# Design review: a nanobody against a bacterial antitoxin

Target, a bacterial antitoxin: MTTISISQLKMNPSPIIALASDYPIAVENRNKVKAYIVGKQLFEKIISLLEDSLDTKEVKKADFAKGKNFETVARDLGI

Starting nanobody, numbered sequentially along the chain: QVQLQESGGGLVQAGGSLRLSCAASGSTFIFDVMGWYRQAPGKLRELVAAIAISGFALYADSVKGRFTISRDNAKNTVYLQMNSLKAEDTAVYYCNAQREARGREYKYWGQGTQVTVSS

This is the structural model for those sequences.
């Protein structure tokens, strides 16, 4: 985990945003994490996984009634 | 063509020090961000440290106070001074460089250098 202060973010927004593309960067205030910065690509990936999860849950409800298992569904979600 | 070459890896005793270097070639520009990532067996690649053209440096929480990143913009070279090494620092260390030009972001990776910390 990489943690920055609000002061570091204020003084260095561009390099922090560039580095957030692959991993979230935690922002702290008074030694407590208050927020996370996520880059565009990481955020879009998270949203895509959530959308796939919603679609898979509809199929999973039908497949569960027919006896499909959790590990198959988890593979489809990319977990 | 841009190429990144790491050097300075090797075997070191716990508590020891190593200095990694990464030189860029085939570039006519200075990178906006240069940095070091590492990957241990069975683990995901993680950011270790990065440094902007301005000299602003960012460190993973696990290495703060032990590692120091620096760069020489004239040589397009980034360094990682690793002090107080622990067994947990054992990994392949990869150099990374980033450039933004004309609204596009370009990322480059080195081949990696092994760092092994023995106890």
């Amino acid at each position: 985990m990489t943690t920055i202060s609000i002061s570091q973010l204020k003084m260095n927004p561009s390099p922090i945003i560039a580095l957030a593309s692959d991993y979230p960067i935690a922002v702290e205030n008074r030694n407590k994490v208050k927020a996370y910065i996520v880059g565009k690509q990481l955020f879009e990936k998270i949203i895509s996984l959530l959308e796939d999860s919603l679609d898979t849950k509809e199929v999973k409800k039908a497949d569960f009634a027919k006896g499909k298992n959790f590990e198959t569904v988890a593979r489809d979600l990319g977990i | 063509q841009v190429q990144l070459q790491e050097s300075g890896g090797g075997l070191v005793q716990a508590g020891g020090s190593l200095r990694l270097s990464c030189a860029a070639s085939g570039s006519t520009f200075i990178f906006d961000v240069m940095g070091w990532y590492r990957q241990a067996p069975g683990k995901l690649r993680e950011l270790v440290a990065a440094i902007a053209i301005s000299g602003f440096a960012l460190y993973a929480d696990s290495v703060k106070g032990r590692f120091t990143i620096s760069r020489d913009n004239a040589k397009n070279t980034v360094y990682l001074q690793m002090n107080s090494l622990k067994a947990e620092d054992t990994a392949v260390y990869y150099c990374n460089a980033q450039r933004e030009a004309r609204g596009r972001e370009y990322k480059y990776w080195g081949q990696g250098t092994q760092v092994t910390v023995s106890s």

All structures and binding outcomes here are computed predictions, and none has been checked by experiment.

## Round 1: p.Phe56Ser

If p.Phe56Ser is introduced, binding is predicted to weaken sharply. In the binder's CDR2, Phe56 rests against target Gln8, Asn12, Pro15 and Ile16. With serine, the complex has no reliable placement, probably because a small polar side chain cannot cover this patch. The starting sequence remains the working design.

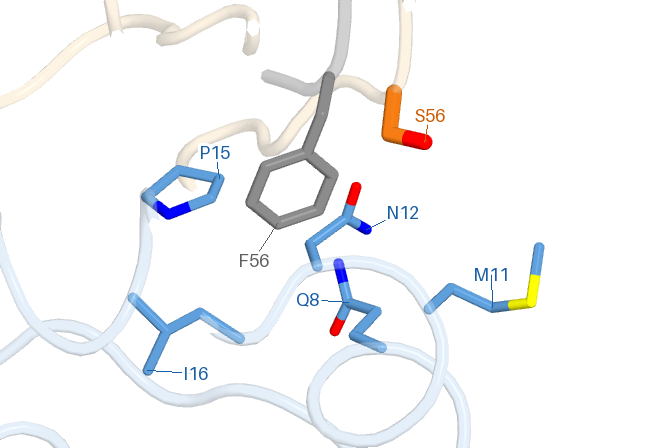
The p.Phe56Ser site, with the old side chain gray, the new one orange, and target Gln8, Met11, Asn12, Pro15 and Ile16 blue. Throughout, dashed lines are the polar contacts of just the one model drawn; some don't hold up in repeat predictions, and the text doesn't count them.

## Round 2: p.Phe56Ile/p.Leu58Tyr/p.Tyr59His

Once p.Phe56Ile/p.Leu58Tyr/p.Tyr59His is introduced, the modelled interaction weakens greatly. Binder Leu58 lies against target Thr2, Ile4 and Leu19, while binder Tyr59 only grazes Thr2. Losing the ring at 56 or crowding position 58 could explain why the variant fails to dock convincingly, and it is dropped.

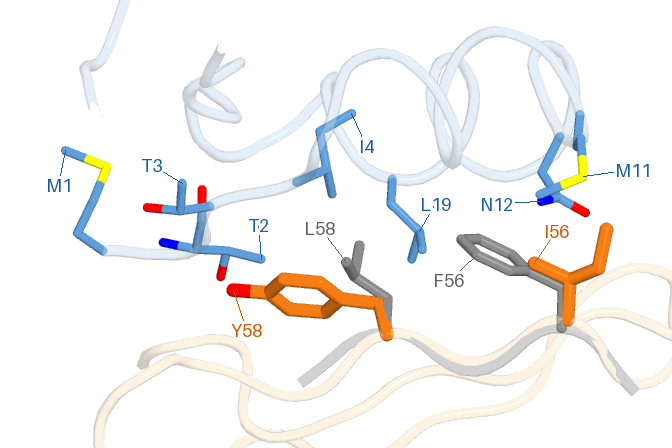
Binder p.Phe56Ile/p.Leu58Tyr near target Thr2, Ile4, Asn12 and Leu19.

## Round 3: p.Tyr59Pro/p.Gln98Ser

The pair p.Tyr59Pro/p.Gln98Ser seems to help predicted binding. Proline, like tyrosine, only brushes target Thr2, and position 98 in CDR3 loses its faint contact with target Ala18 and Leu19, so local contacts do not explain the gain.

The binder does shift. Its Val33, Leu47 and Ala52 gain packing on target Ala18, Tyr23 and Leu19 respectively, while its Ala50, Phe56 and Leu58 draw back from target Leu19, Gln8 and Ile4. Both substitutions enter the working design.

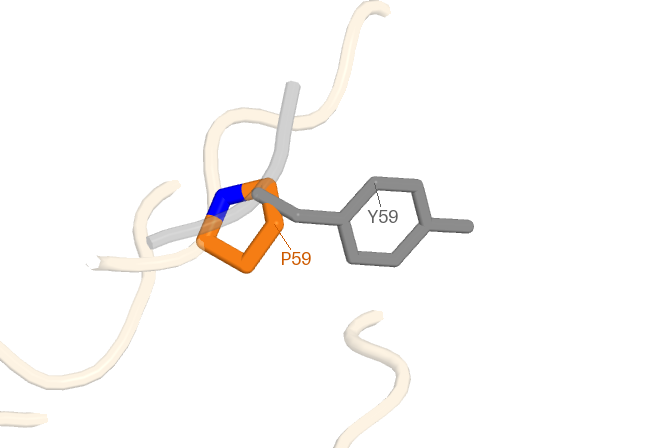
Binder p.Tyr59Pro, with no target residue close enough to draw.

## Round 4: p.Ile51Phe/p.Ala52Ile/p.Phe56Gln

The p.Ile51Phe/p.Ala52Ile/p.Phe56Gln variant shows much poorer predicted binding and is discarded. Binder Ala52 fits against target Pro15 and Leu19, whereas binder Ile51 hardly reaches Leu19. No dependable complex emerges, plausibly because CDR2 gains bulk at both sites while losing its aromatic contact at 56.

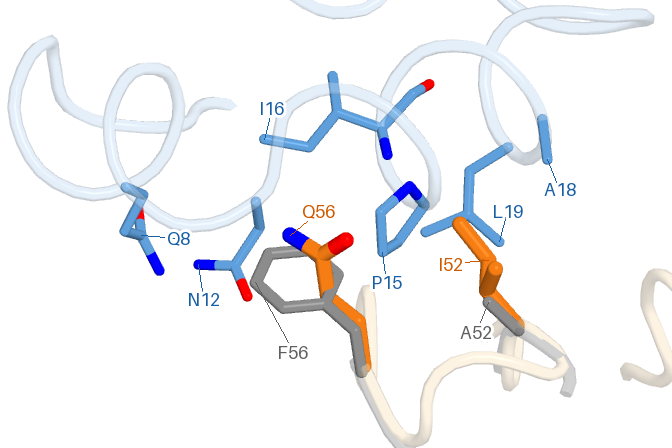
Binder p.Ala52Ile/p.Phe56Gln beside target Asn12, Pro15, Ile16 and Leu19.

## Round 5: p.Ala50Val/p.Phe56Val

Applied to the working design, p.Ala50Val/p.Phe56Val is predicted to be highly detrimental and is not kept. Binder Phe56 spans target Asn12, Pro15, Ile16 and Leu19, a surface probably too broad for valine. Extra bulk at binder position 50, just beside Leu19, may also help leave the docking uncertain.

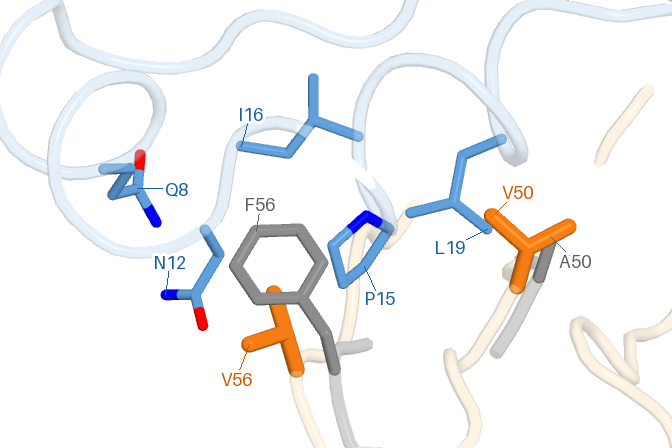
Binder p.Ala50Val/p.Phe56Val with target Asn12, Pro15, Ile16 and Leu19.

## Round 6: p.Ile51Asp

With p.Ile51Asp, the binder is expected to bind far less tightly. Its Ile51 only skims target Leu19, too little to explain the loss of a credible complex. This position usually faces a nanobody's core, so a charge may unsettle CDR2. Isoleucine stays.

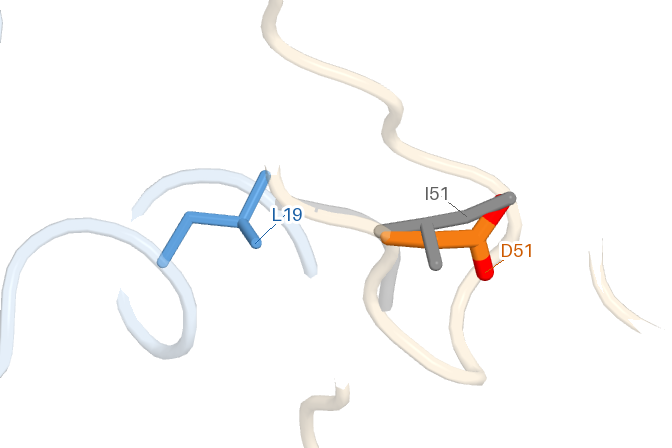
Binder p.Ile51Asp near target Leu19.

## Round 7: p.Ala52Val/p.Leu58Asp

If p.Ala52Val/p.Leu58Asp is introduced, predicted binding falls steeply. In the working design, Leu58 sits against target Thr2, Leu19 and Ile25, a largely nonpolar site ill suited to a carboxylate. Valine at 52 may also crowd target Pro15. The variant has no clear binding mode and is set aside.

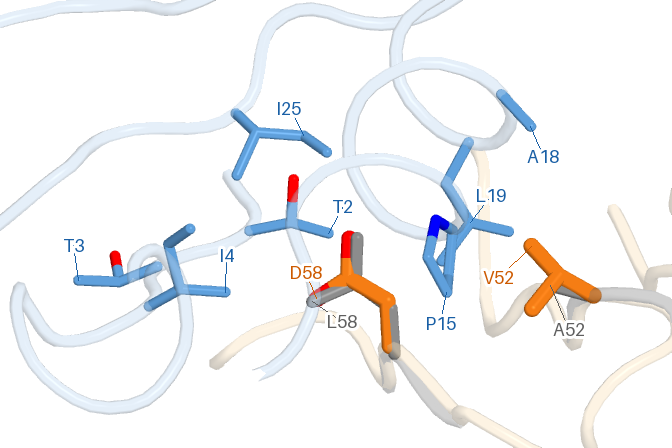
Binder p.Ala52Val/p.Leu58Asp among target Thr2, Pro15, Leu19 and Ile25.

## Round 8: p.Ala50Asp/p.Leu58Tyr

Once p.Ala50Asp/p.Leu58Tyr is introduced, the computed interaction weakens severely. Both binder positions border target Leu19, which would now face a charge and a larger, more polar side chain. Either could account for the unresolved docking, and neither is retained.

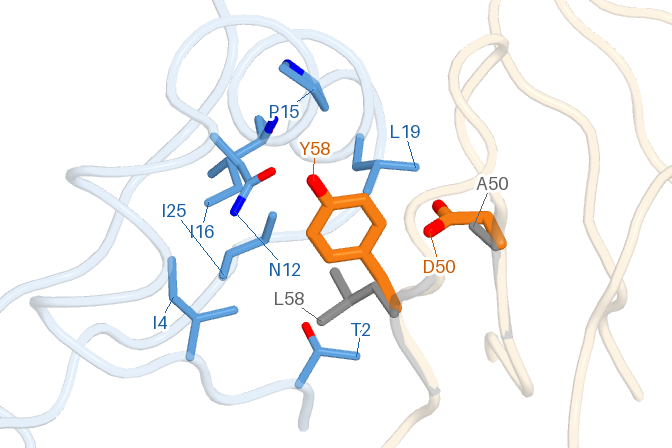
Binder p.Ala50Asp/p.Leu58Tyr near target Thr2, Ile4, Leu19 and Ile25.

## Round 9: p.Glu105His

The substitution p.Glu105His seems to help modelled binding. In CDR3, Glu105 hydrogen-bonds to target Ser21 and touches Gln41, but sits near the like charge of target Asp22. Histidine packs against Ser21 and Gln41 and hydrogen-bonds to Asp22.

Binder Ser98 also gains a hydrogen bond to Asp22, although binder Lys107 loses its packing and salt bridge there. Relief of repulsion is a likely reason for the gain, and His105 joins the working design.

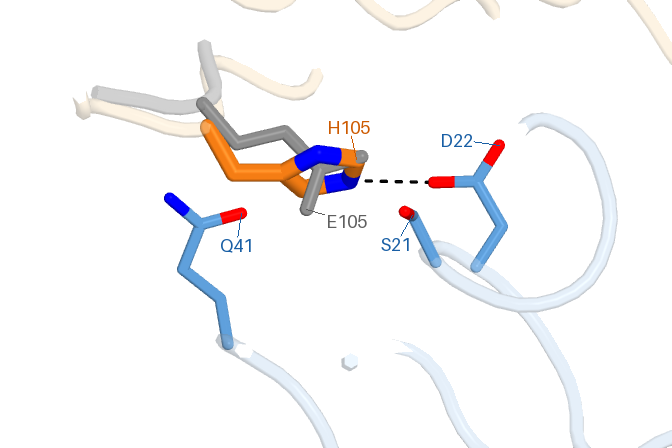
Binder p.Glu105His with target Ser21, Asp22 and Gln41.

## Round 10: p.Ala52Tyr/p.Ser98Leu

The p.Ala52Tyr/p.Ser98Leu variant shows far poorer computed binding. Tyrosine is probably too large for alanine's place against target Pro15 and Leu19, and leucine's side chain cannot replace serine's hydrogen bond to target Asp22. The binder cannot be placed reliably, and the pair is dropped.

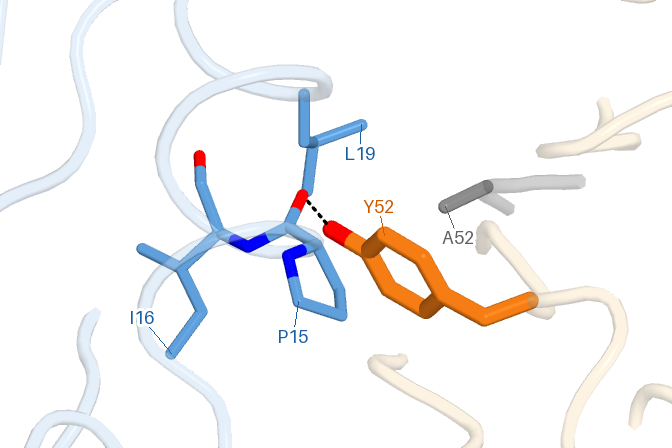
Binder p.Ala52Tyr beside target Pro15, Ile16 and Leu19.

## Round 11: p.Leu58Phe/p.Ser98Asp

Applied to the working design, p.Leu58Phe/p.Ser98Asp is predicted to be strongly detrimental. Aspartate puts a like charge where serine bonds to target Asp22, and a rigid ring may fit target Thr2, Leu19 and Ile25 less well than leucine. No convincing complex results, so the working design stands.

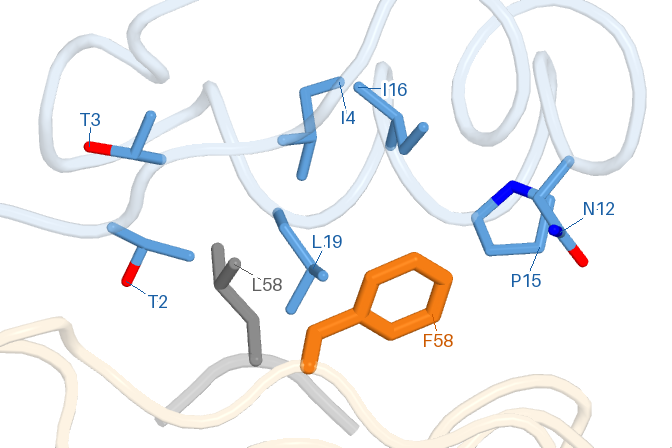
Binder p.Leu58Phe near target Thr2, Ile4 and Leu19.

## Round 12: p.Val33Asn/p.Phe56Trp/p.Lys107Arg

With p.Val33Asn/p.Phe56Trp/p.Lys107Arg, the binder is expected to bind more tightly. In CDR1, Val33 simply packs against target Ala18 and Leu19, whereas asparagine still meets Leu19 and hydrogen-bonds to target Asp22 and the Ala18 backbone. Tryptophan preserves phenylalanine's packing and adds a hydrogen bond to target Asn12.

Where lysine scarcely reaches Asp22, arginine forms a salt bridge and bonds to its backbone. Binder Ala50 also regains its packing on Leu19. All three substitutions are carried forward, with their individual shares unknown.

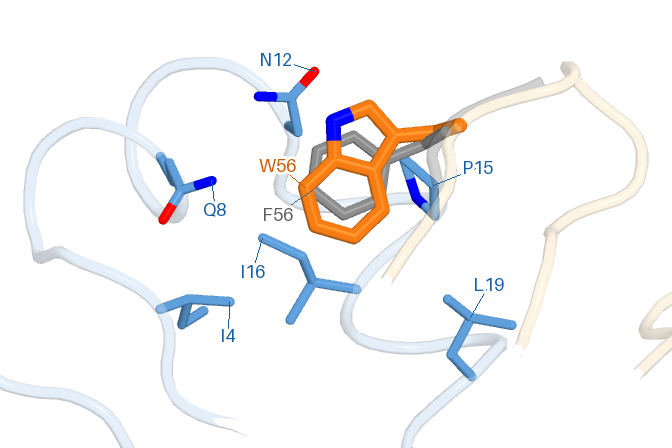
Binder p.Phe56Trp with target Asn12, Pro15, Ile16 and Leu19.

## Round 13: p.Asn33Val/p.Ala50Ser

If p.Asn33Val/p.Ala50Ser is introduced, predicted binding stays about the same. Valine gives up asparagine's hydrogen bonds but lies against target Ala18, Leu19 and Asp22. Binder Ser50 eases away from Leu19, while binder Leu58 picks up target Ile4. Asparagine thus appears dispensable, hinting that the previous gain owes more to binder Trp56 or Arg107. The working design is unchanged.

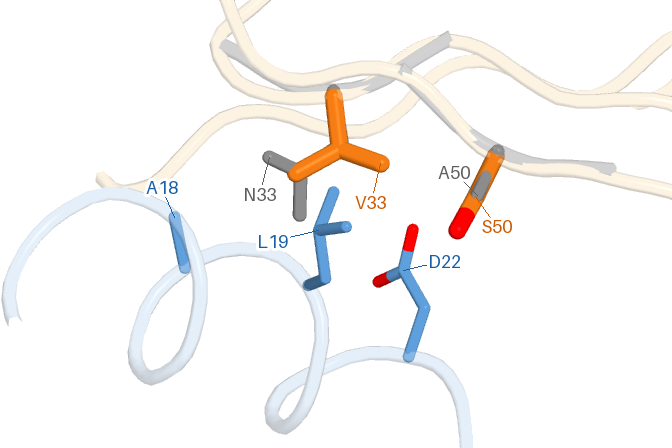
Binder p.Asn33Val/p.Ala50Ser beside target Ala18, Leu19 and Asp22.

## Round 14: p.His105Glu/p.Arg107Lys

The double reversion p.His105Glu/p.Arg107Lys seems to hurt predicted binding badly and is not adopted. Lysine keeps a salt bridge to target Asp22 and bonds to Ser21, but glutamate loses histidine's bond to Asp22 and only grazes target Ala18 and Ser21.

Binder Asn33 also loses its hydrogen bonds and its packing on target Leu19. New contacts from binder Arg45 and Leu58 to target Tyr23 and Ile4 do not compensate. The polar network around Asp22 appears to need more than a salt bridge.

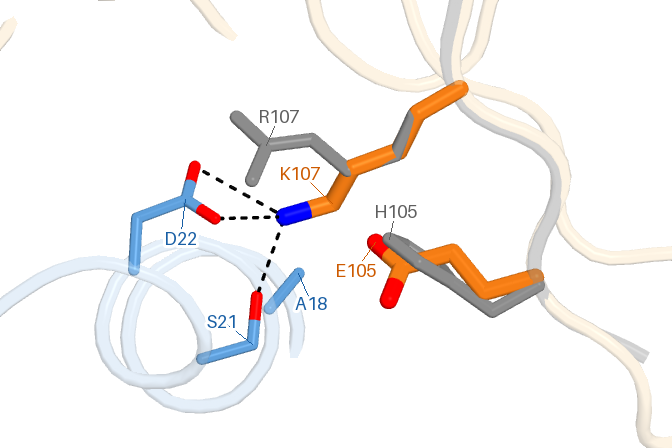
Binder p.His105Glu/p.Arg107Lys with target Ala18, Ser21 and Asp22.

## Round 15: p.Asn33Leu/p.Trp56Gly/p.Asn96Lys

The p.Asn33Leu/p.Trp56Gly/p.Asn96Lys variant shows much poorer modelled binding and is discarded. Glycine strips away the ring covering target Pro15 and Ile16, the likeliest reason the docking becomes indeterminate. Leucine also removes polar bonds at 33, and the effect at binder position 96, on the fringe of target Asp22, cannot be separated.

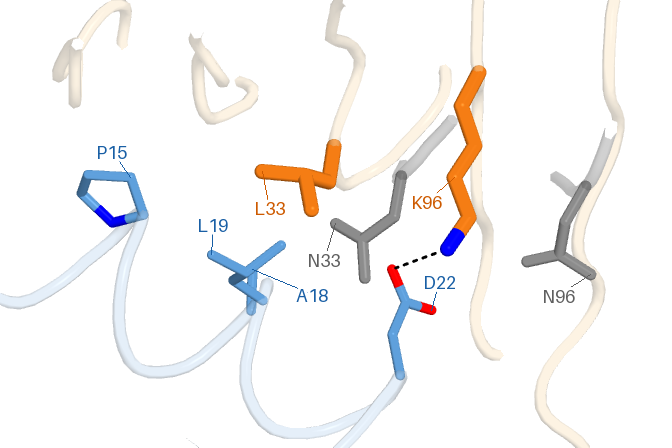
Binder p.Asn33Leu/p.Asn96Lys near target Pro15, Ala18, Leu19 and Asp22.

## Round 16: p.Asn33Ser/p.Ala50Ser/p.Ala52Gln

Applied to the working design, p.Asn33Ser/p.Ala50Ser/p.Ala52Gln is predicted to be very detrimental and is not kept. Binder Ser33 makes no lasting contact, and binder Gln52 retains target Pro15 but loses Leu19, which binder Ser50 still touches.

The binder shifts, perhaps to accommodate glutamine. Its Tyr37 leaves target Tyr23 to bond with Asp22, its Leu47 trades target Thr2 and Tyr23 for Leu19, and its Leu44 moves onto Tyr23.

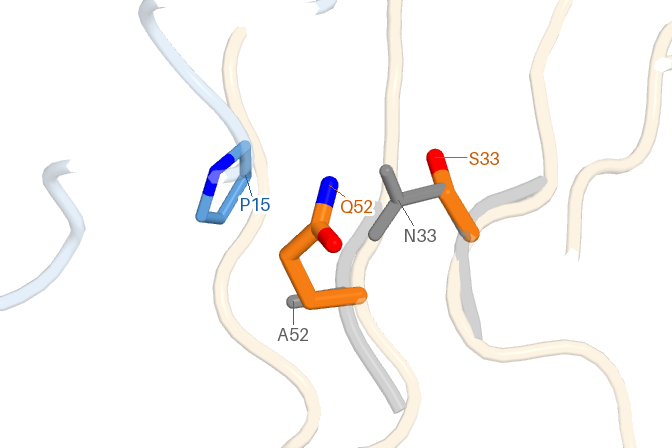
Binder p.Asn33Ser/p.Ala52Gln with target Pro15.

## Round 17: p.Ala50Ile/p.Glu100Asp/p.Arg107Tyr

With p.Ala50Ile/p.Glu100Asp/p.Arg107Tyr, the binder is expected to bind much less tightly. Tyrosine cannot reproduce arginine's salt bridge to target Asp22, and isoleucine may crowd target Leu19. Binder Glu100 has only a marginal contact with target Gln41 to lose. The variant finds no trustworthy orientation and is dropped.

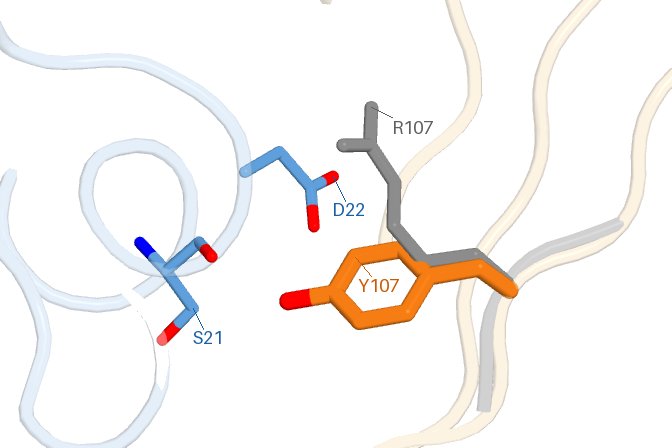
Binder p.Arg107Tyr beside target Ser21 and Asp22.

## Round 18: p.Arg107Phe

If p.Arg107Phe is introduced, predicted binding weakens drastically. Phenylalanine offers neither a charge for target Asp22 nor a side-chain donor for its backbone. This substitution alone leaves the complex poorly defined, suggesting that those interactions matter greatly here. Arginine stays.

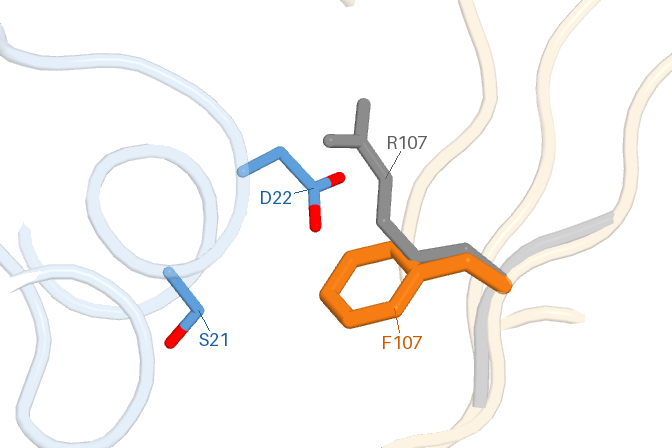
Binder p.Arg107Phe beside target Ser21 and Asp22.

## The best design and what the predictions favor

The best design comes from round 12, carries p.Val33Asn/p.Phe56Trp/p.Tyr59Pro/p.Gln98Ser/p.Glu105His/p.Lys107Arg, and has a confidently modelled interface predicted to be far better than the starting one.

Final sequence: QVQLQESGGGLVQAGGSLRLSCAASGSTFIFDNMGWYRQAPGKLRELVAAIAISGWALPADSVKGRFTISRDNAKNTVYLQMNSLKAEDTAVYYCNASREARGRHYRYWGQGTQVTVSS

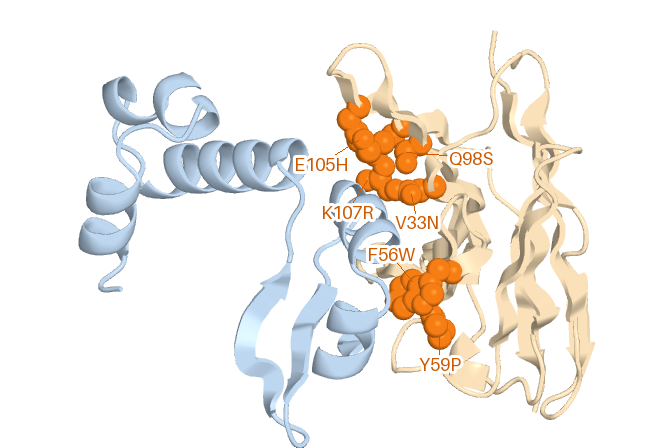
The final complex, with the target pale blue, the binder pale orange and side chains that differ from the start as orange spheres.

Against the target's Pro15, Ile16 and Leu19 patch, the predictions favor a closely fitting, nonpolar CDR2: a large aromatic at 56, alanine at 52, a small residue at 50, isoleucine at 51 and leucine at 58. Tryptophan at 56 also bonds to target Asn12. Every variant that removes this ring, enlarges 52, replaces 58 or adds aspartate to CDR2 fares far worse, although 50, 52 and 58 are never changed alone.

Around target Asp22, the predictions favor hydrogen-bond donors and positive charge, supplied by binder Ser98, His105 and Arg107, while position 33 appears to accept asparagine or valine. They argue against an acid at 105, probably against one at 98, and against an aromatic at 107.

Binder Asp61 holds target Met1 to Thr3, binder Tyr37 and Leu47 meet target Tyr23, and the backbone of binder Gly103 bonds to target Gln41. These positions are never varied, so their support comes only from the modelled contacts.